The target is the signal transduction histidine kinase internal region domain-containing protein from Anaerovibrio.

Target sequence: MIRLNPAAAVNMVVNLSSILRYGINNLVQEVTLAEEWKYTRAYLEIMQYRFGKRLHCEFALQVNMDRVKIPKLIFQPILENAIKYGEAEDGSINVRLGVYERAGELVISVANDGVPIPPEQLQELQSLLKGRDNPTVHTGIYNVHRRLRLMYGDKYGVEIYSEAPGGTRVELKLPLRT

Starting minibinder sequence: DELKEFQLDILSELAKQYLEAAGMVITSMELEPYNGSEDEFRLHIDMYDEDDPERRIAYLDIIIDLKNRKIDVYLNQ

The predicted pose of the binder on its target:
């Protein structure tokens, strides 16, 4: 399929260039939620094409997207993880993304309904988030966590929860910045 | 320095995520200094389309200039 279509190859190069140019700026750079969402939507459209009706994404963006500031490239690693590990027993992938204010802080929450993370693996992930030098698996979530702590201090970062009856919820806690 | 390595790790991860979302299977991924500069890097990726039964390799070079914030992407099939 992709090898036979020069137009598809050009589109891949153009889209990849666009995303990487968006990401090459300083890793501590903030953008509006609206700007970051533009590139997040492009990623999700590709995943929707690939998974078809199996992928259900719900969004609750309960903040002023044009005013709230967040770090670049913060959604995509979390969403990638939610999709990658979010397949339920029936083959469906259900992802829920929320952005809201809680107690004067900004919360980004991504949850899925997939098979629960094994307790040993969950403890390993949580230990990685508390550690300083541990860059092996789940590097996207770890890099988001490190970036939030570098930018805003140790009060902020990523938390991972196992959900009943199944699935995982990842929470990002940031200062509310406009 | 440490910040450059972190930024390169993020860009490499982003490229990987996009290519895999687009249905490519990555067989190798190598990052190296480029053009004798401490701010320029080449990310070389070998990959094939997951739907290609012959698994024919495509080659992708991403030239990253951190100082001037430039990206150039070259695909060879």

All structures and binding effects described here are computed predictions, not measurements.

In trial 1, the L11P+A21E+D72K variant is predicted to bind the target far worse than the starting design and is dropped. In the starting binder, Leu11 rests against target Gly23 and Ile24, Ala21 meets target Tyr43, and Asp72 grazes target Arg21. The variant cannot be placed reliably, so its contacts are unknown. Proline may disrupt the binder's first helix, though the two charge changes could also contribute.

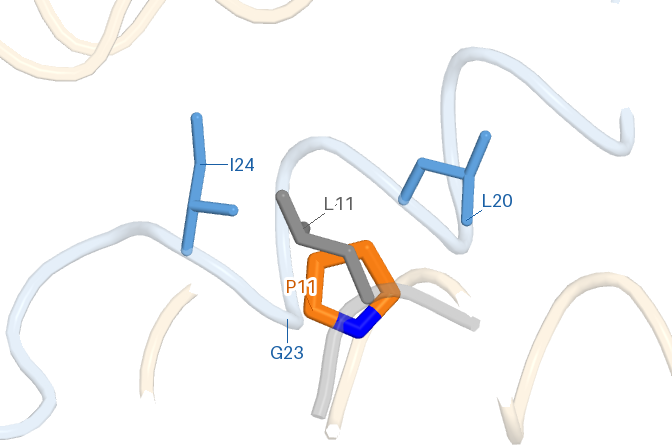
L11P beside target Leu20, Gly23 and Ile24, with the old side chain in gray, the new one in orange and target residues in blue. In every panel, a dashed line is a polar contact in that particular model; the description keeps to bonds found in a majority of the models.

Trial 2 makes I10V+Y18T. Next to the starting design, this variant is predicted to bind about equally well, and it is not kept. In the first helix, Val10 meets target Leu27 and Asn143, where isoleucine only brushes Leu27. Thr18 retains the tyrosine's contact with target Leu16 and trades Asn15 for Ile19, suggesting that a ring is optional here.

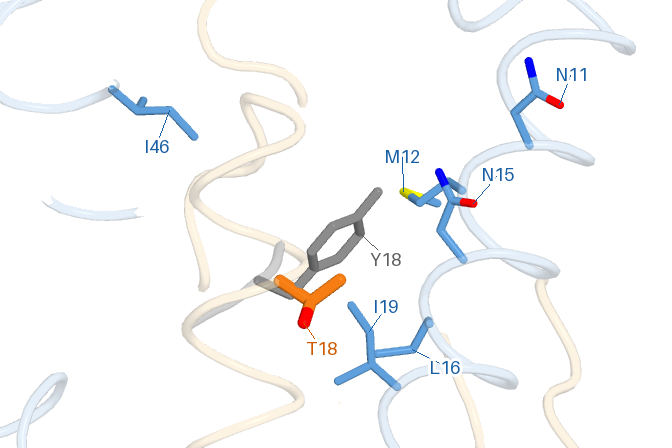
Y18T among target Met12, Asn15, Leu16 and Ile19.

In trial 3, the predicted effect of R56W+I62W+R69T on affinity is detrimental, and the set is dropped. Trp56 removes a loop charge near target Arg3, along with the packing there. In the third strand, Trp62 adds target Leu16 to its Leu20 contact, while Thr69 settles against target Ile24 and Asn25. However, binder Val73 loses target Ser17, and binder Leu75 loses Ala9 and Val13. The bulky Trp62 may be lifting this end of the fourth strand.

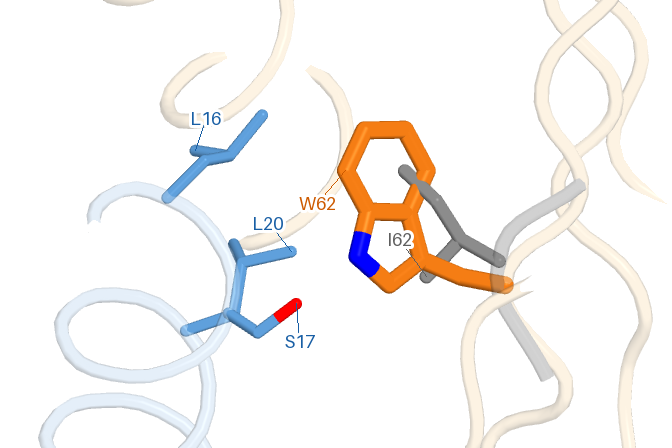
I62W beside target Leu16, Ser17 and Leu20.

The F6D+L66D variant of trial 4 is predicted to bind about as well as the starting design, which stays in place. Phe6 in the first helix lies across target Leu27, Asn143, Arg146, Arg147 and Leu150. Aspartate exchanges that packing for a salt bridge to Arg146, which may compensate. In a binder loop, Asp66 gives up the leucine's contact with target Ile24.

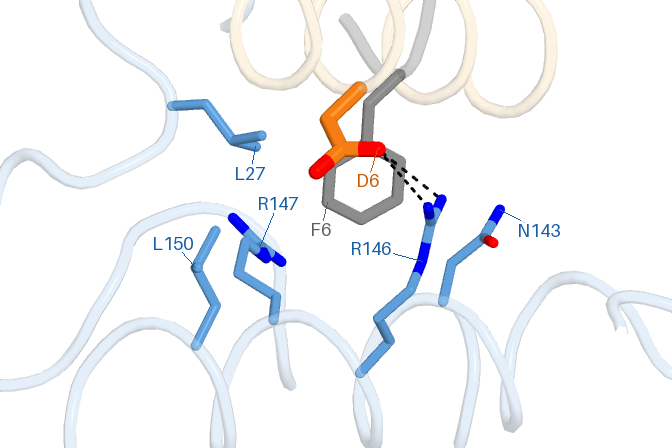
F6D with target Leu27, Asn143, Arg146, Arg147 and Leu150.

Trial 5 makes L60P+I62F+D72E. Next to the starting design, this variant is predicted to bind worse, and it is set aside. Phe62 reaches beyond target Leu20 to Leu16 and Ser17, while Pro60 and Glu72 lose faint contacts with target Leu16 and Arg21, respectively. As with Trp62, the fourth strand loses target Ser17 and Ala9. An aromatic ring may be too large at 62, although proline could also distort the third strand.

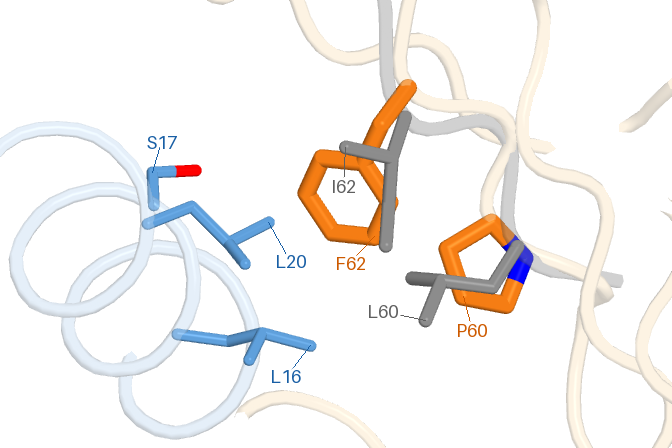
L60P+I62F near target Leu16, Ser17 and Leu20.

In trial 6, F6T+L11M+E50W has no expected effect on affinity and is not kept. Thr6 covers less surface than phenylalanine but retains target Leu27 and hydrogen-bonds to Arg146. Met11 adds target Leu20 to the Gly23 and Ile24 contacts. Trp50 abandons a loop's salt bridge with target Arg50, so that bridge appears dispensable in this setting.

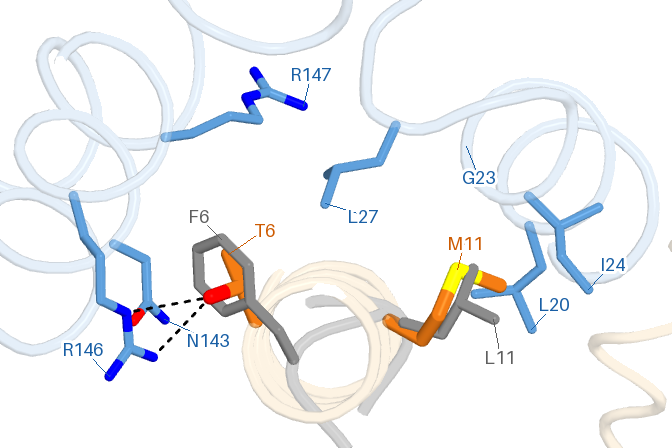
F6T+L11M with target Leu20, Gly23, Ile24, Leu27 and Arg146.

In trial 7, the A21G+R69K variant is predicted to bind about as well as the starting design and is not carried forward. Without the alanine methyl, binder position 21 loses target Tyr43 and only skims Arg50. Lys69 in the fourth strand sits more fully against target Ile24 and Asn25 than arginine does. These changes may be minor, or they may cancel.

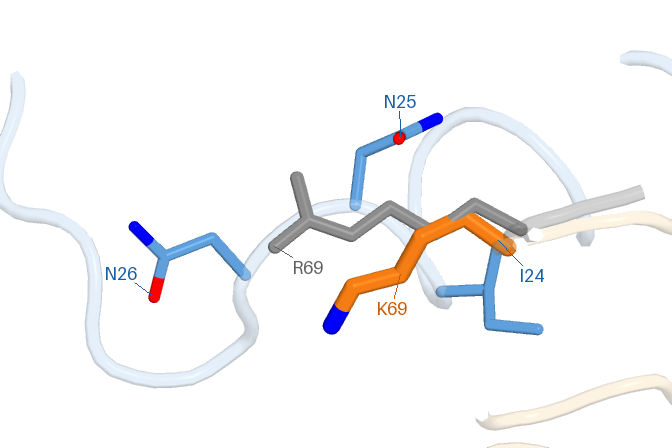
R69K beside target Ile24, Asn25 and Asn26.

Trial 8 makes L3P+L14P+I71D. Next to the starting design, this variant is predicted to bind far worse, and it is dropped. Binder Leu3 only brushes target Leu27, but Leu14 nestles against target Ile19, Leu20 and Leu73. Binder Ile71 covers target Leu20, Arg21 and Ile24, with a backbone hydrogen bond to Arg21. No reliable complex emerges for the variant. Prolines in the first helix and a charge facing a hydrophobic patch are both plausible causes.

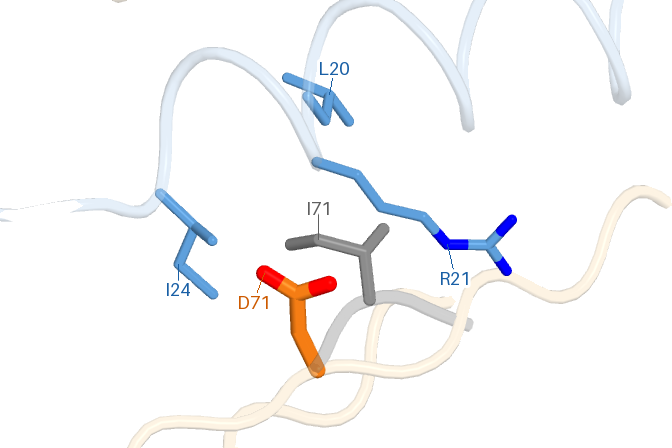
I71D near target Leu20, Arg21 and Ile24, with the variant laid onto the earlier design's pose.

In trial 9, Y18F+E50R is expected to leave affinity about the same and is not kept. Phe18, lacking the tyrosine hydroxyl, retains target Asn15 and Leu16 and adds Met12 and Ile46. At binder position 50, the salt bridge to target Arg50 becomes a pairing of positive charges. Either this loop charge matters little or the added packing offsets it.

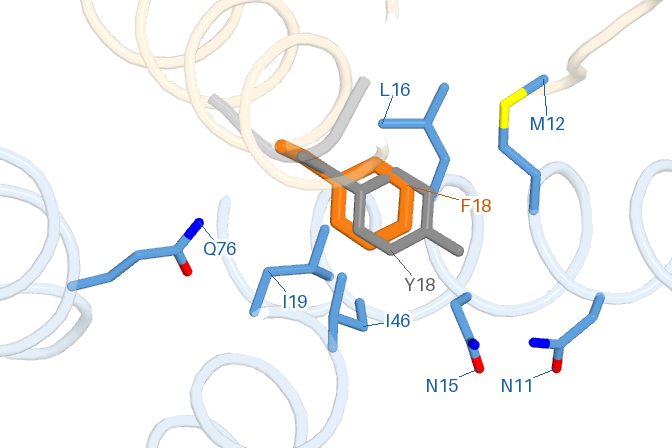
Y18F among target Met12, Asn15, Leu16 and Ile46.

The Q17I+Y18T+A22F variant of trial 10 is predicted to bind far better than the starting design and becomes the best design so far. All three replacements lie late in the first helix and are carried forward. Gln17 only grazes target Gln76, Pro77 and Glu80, whereas Ile17 sits against Tyr43, Pro77 and Glu80. Ala22 has no lasting contact, whereas Phe22 reaches target Asn11, Met12, Asn15 and Ile46. Thr18 keeps target Leu16 and lets go of Asn15. New hydrophobic packing at 17 and 22 is a likely explanation, since Y18T also occurs in the neutral trial 2, but no replacement is tested alone.

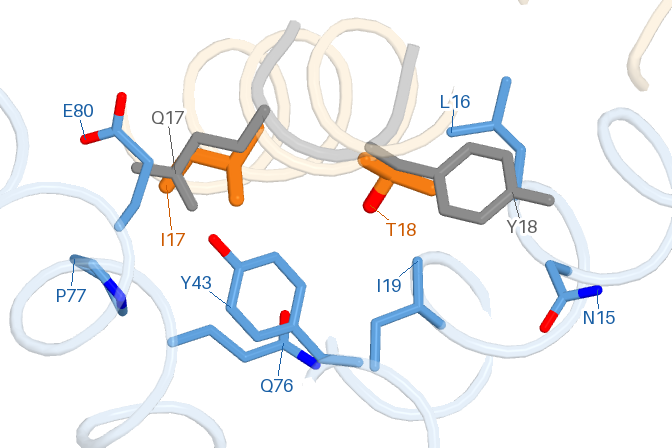
Q17I+Y18T with target Asn15, Leu16, Tyr43, Pro77 and Glu80.

Trial 11 makes A21Y+F22M. Next to the best design so far, this variant is predicted to bind far worse, and it is dropped. Tyr21 keeps target Met47 but shifts from Tyr43 to Ile46, and binder Ile17 also loses Tyr43. Met22 retains target Met12 and Asn15 but misses Asn11 and Ile46. Crowding at 21 and thinner packing at 22 may both weaken the fit.

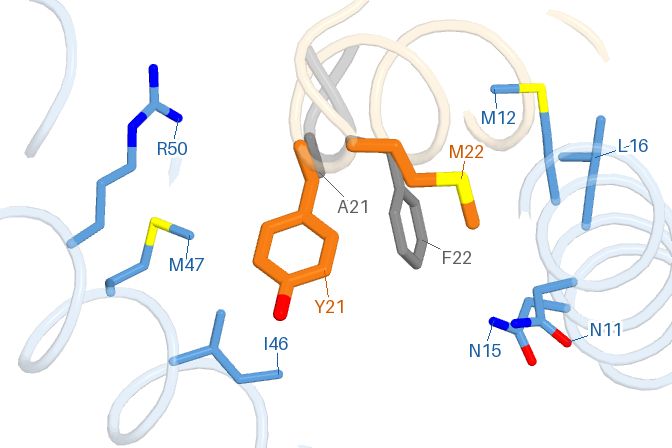
A21Y+F22M near target Asn11, Met12, Asn15, Ile46 and Met47.

In trial 12, the predicted effect of E13Q+G23Y on affinity is detrimental, and neither replacement is kept. Glu13 in the first helix hydrogen-bonds to target Thr139 and touches Gly140, while neutral glutamine hardly engages either. Tyr23, in the loop after the helix, leans on target Arg50, which glycine only skims. Meanwhile, binder Ile17 loses target Pro77 and binder Ala21 loses Tyr43. The cost could come from the missing hydrogen bond or from this disturbed packing.

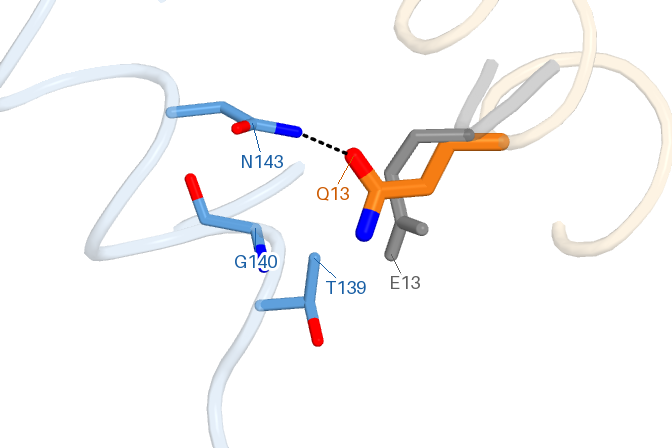
E13Q beside target Thr139, Gly140 and Asn143.

In trial 13, the L3Y+F6I+I71M variant is predicted to bind worse than the best design so far and is set aside. Tyr3 finds a new contact with target Val28, but Ile6 keeps only target Arg146, losing Arg147 and Leu150. Met71 stays on target Leu20 and Ile24 while losing both the packing and the backbone hydrogen bond at Arg21. Branched isoleucine may hold the fourth strand better, though its role cannot be separated from the other changes.

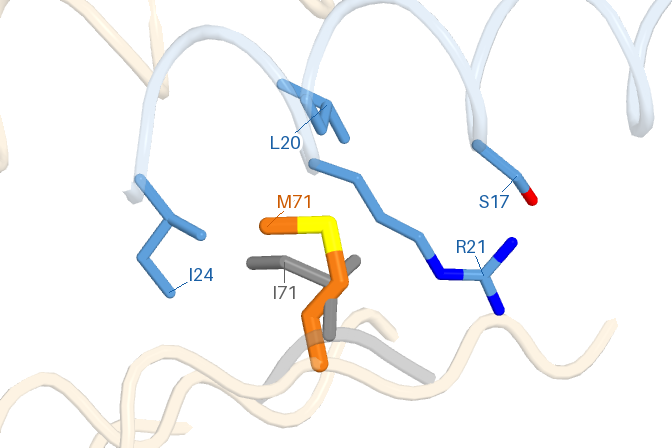
I71M with target Ser17, Leu20, Arg21 and Ile24.

Trial 14 makes L11V+M24A+E50F. Next to the best design so far, this variant is predicted to bind worse, and it is dropped. Val11 reaches target Leu20 but no longer Gly23 or Ile24. In the first strand, Ala24 gives up the methionine's packing against target Leu4 and Met12. Phe50 loses the salt bridge to target Arg50 and merely brushes Arg3. Since earlier variants tolerate losing that bridge, the shortened hydrophobic side chains are the likelier cause.

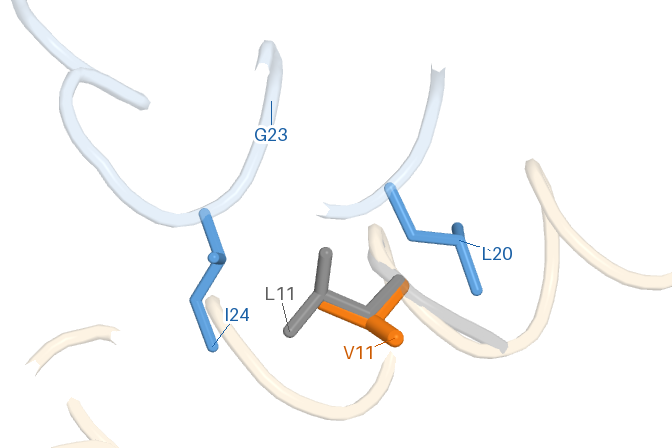
L11V beside target Leu20, Gly23 and Ile24.

In trial 15, the predicted effect of A15G+I17V+L19M on affinity is strongly detrimental, and the set is not kept. Val17 retains target Tyr43 and Glu80 but trades Pro77 for Gln76. Gly15, like alanine, only grazes target Leu16 and Leu20, and Met19, like leucine, meets target Met12 and Leu16. These modest contact changes do not explain so large a loss. Glycine may destabilize the first helix.

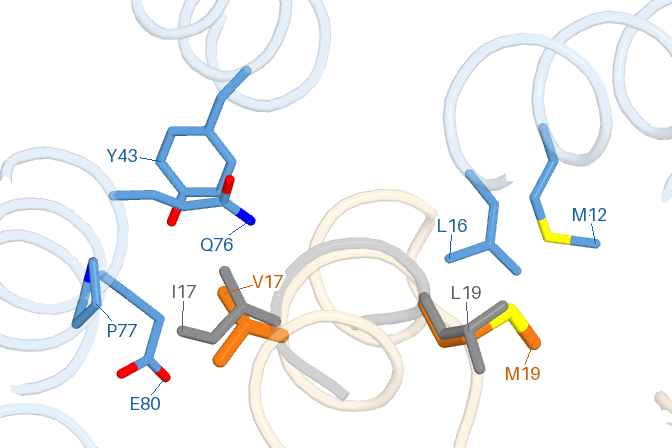
I17V+L19M with target Met12, Leu16, Tyr43, Gln76, Pro77 and Glu80.

The F6R+E50L variant of trial 16 is predicted to bind far worse than the best design so far and is dropped. Arg6 keeps target Leu150, loses Arg147 and brings a positive charge close to Arg146. Leu50 cannot form the salt bridge to target Arg50. Elsewhere, binder Glu13 approaches the like-charged target Glu80, and binder Ala21 loses Tyr43. Repulsion at position 6 is a plausible contributor, given that variants with aspartate or threonine there are tolerated in the starting design.

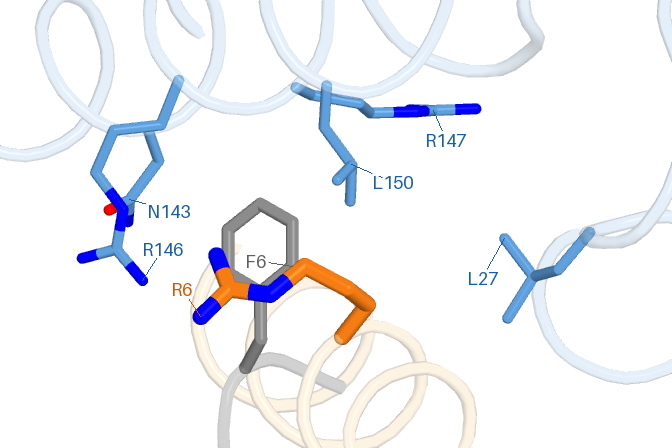
F6R with target Leu27, Asn143, Arg146, Arg147 and Leu150.

Trial 17 makes L19A+A21I. Next to the best design so far, this variant is predicted to bind far worse, and it is set aside. Ala19 loses target Leu16 and scarcely reaches Met12. Ile21 keeps target Tyr43 and Met47 and adds Ile46 and a backbone hydrogen bond to Arg50. However, binder Glu20 loses its own backbone bond to that arginine, and binder Ile17 loses Tyr43, as it does with Tyr21. Bulk at 21 may displace its neighbors, compounding the lost packing at 19.

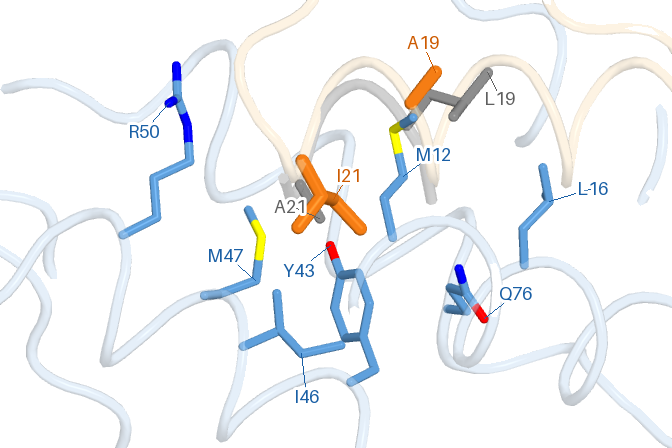
L19A+A21I near target Met12, Leu16, Tyr43, Ile46, Met47 and Arg50.

In trial 18, the predicted effect of D9E+D49S on affinity is beneficial, and both replacements are kept. Glu9 in the first helix preserves the aspartate's salt bridge to target Arg146 with a longer side chain. In the second strand, Ser49 gives up packing against target Arg3 and a hydrogen bond to the Leu4 backbone, and binder Gln77 now bonds to that backbone instead. A less strained salt bridge or this change of partners could help, but the contacts do not settle the cause.

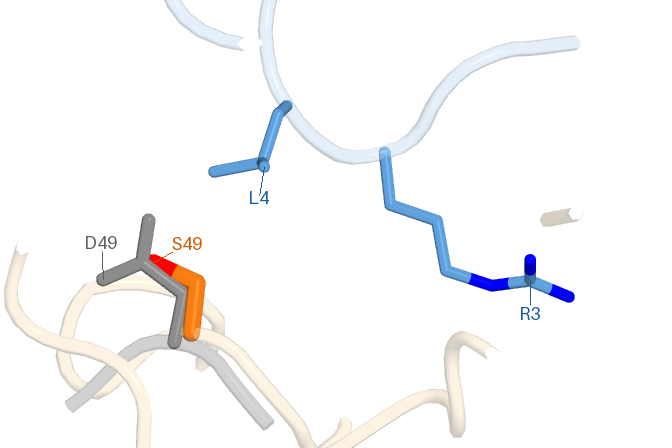
D49S beside target Arg3 and Leu4.

The best design overall carries D9E+Q17I+Y18T+A22F+D49S. It is predicted to bind far better than the starting design, and its interface is modelled with confidence.

Final sequence: DELKEFQLEILSELAKITLEAFGMVITSMELEPYNGSEDEFRLHIDMYSEDDPERRIAYLDIIIDLKNRKIDVYLNQ

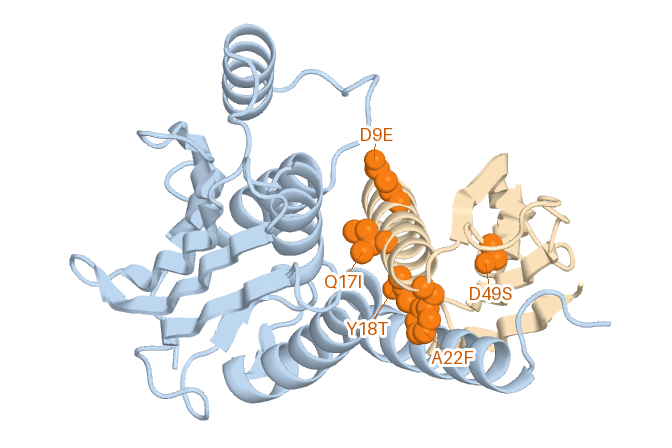
The whole final complex, with the target in pale blue, the binder in pale orange and side chains that differ from the start as orange spheres.

The predictions favor a binder that lays an unbroken helix with closely fitted hydrophobic side chains against this target. Because every trial combines replacements, the preferences at single positions are inferences. The largest predicted gain comes with Ile17 against target Tyr43 and Pro77, Phe22 against target Met12 and Ile46, and a small Thr18 alongside. Binder position 21 is best left small, as alanine. Leu11, Leu14 and Leu19 cover the target helix from Met12 to Ile24. From the binder's sheet, Met24 meets target Leu4 and Met12, and the aliphatic Ile62, Ile71, Val73 and Leu75 line that same target helix.

Among polar contacts, the predictions favor Glu9 facing target Arg146 and Glu13 facing target Thr139, with serine at binder position 49. Position 6 suits phenylalanine and, in the starting design, also accepts a small side chain that bonds to Arg146. The salt bridge from binder Glu50 appears less important. The predictions disfavor proline within the helix or strands, glycine at 15, a positive charge at 6 or a negative one at 71, bulky residues at 21, aromatic rings at 62, and shorter hydrophobic side chains at 11, 17, 19 and 24.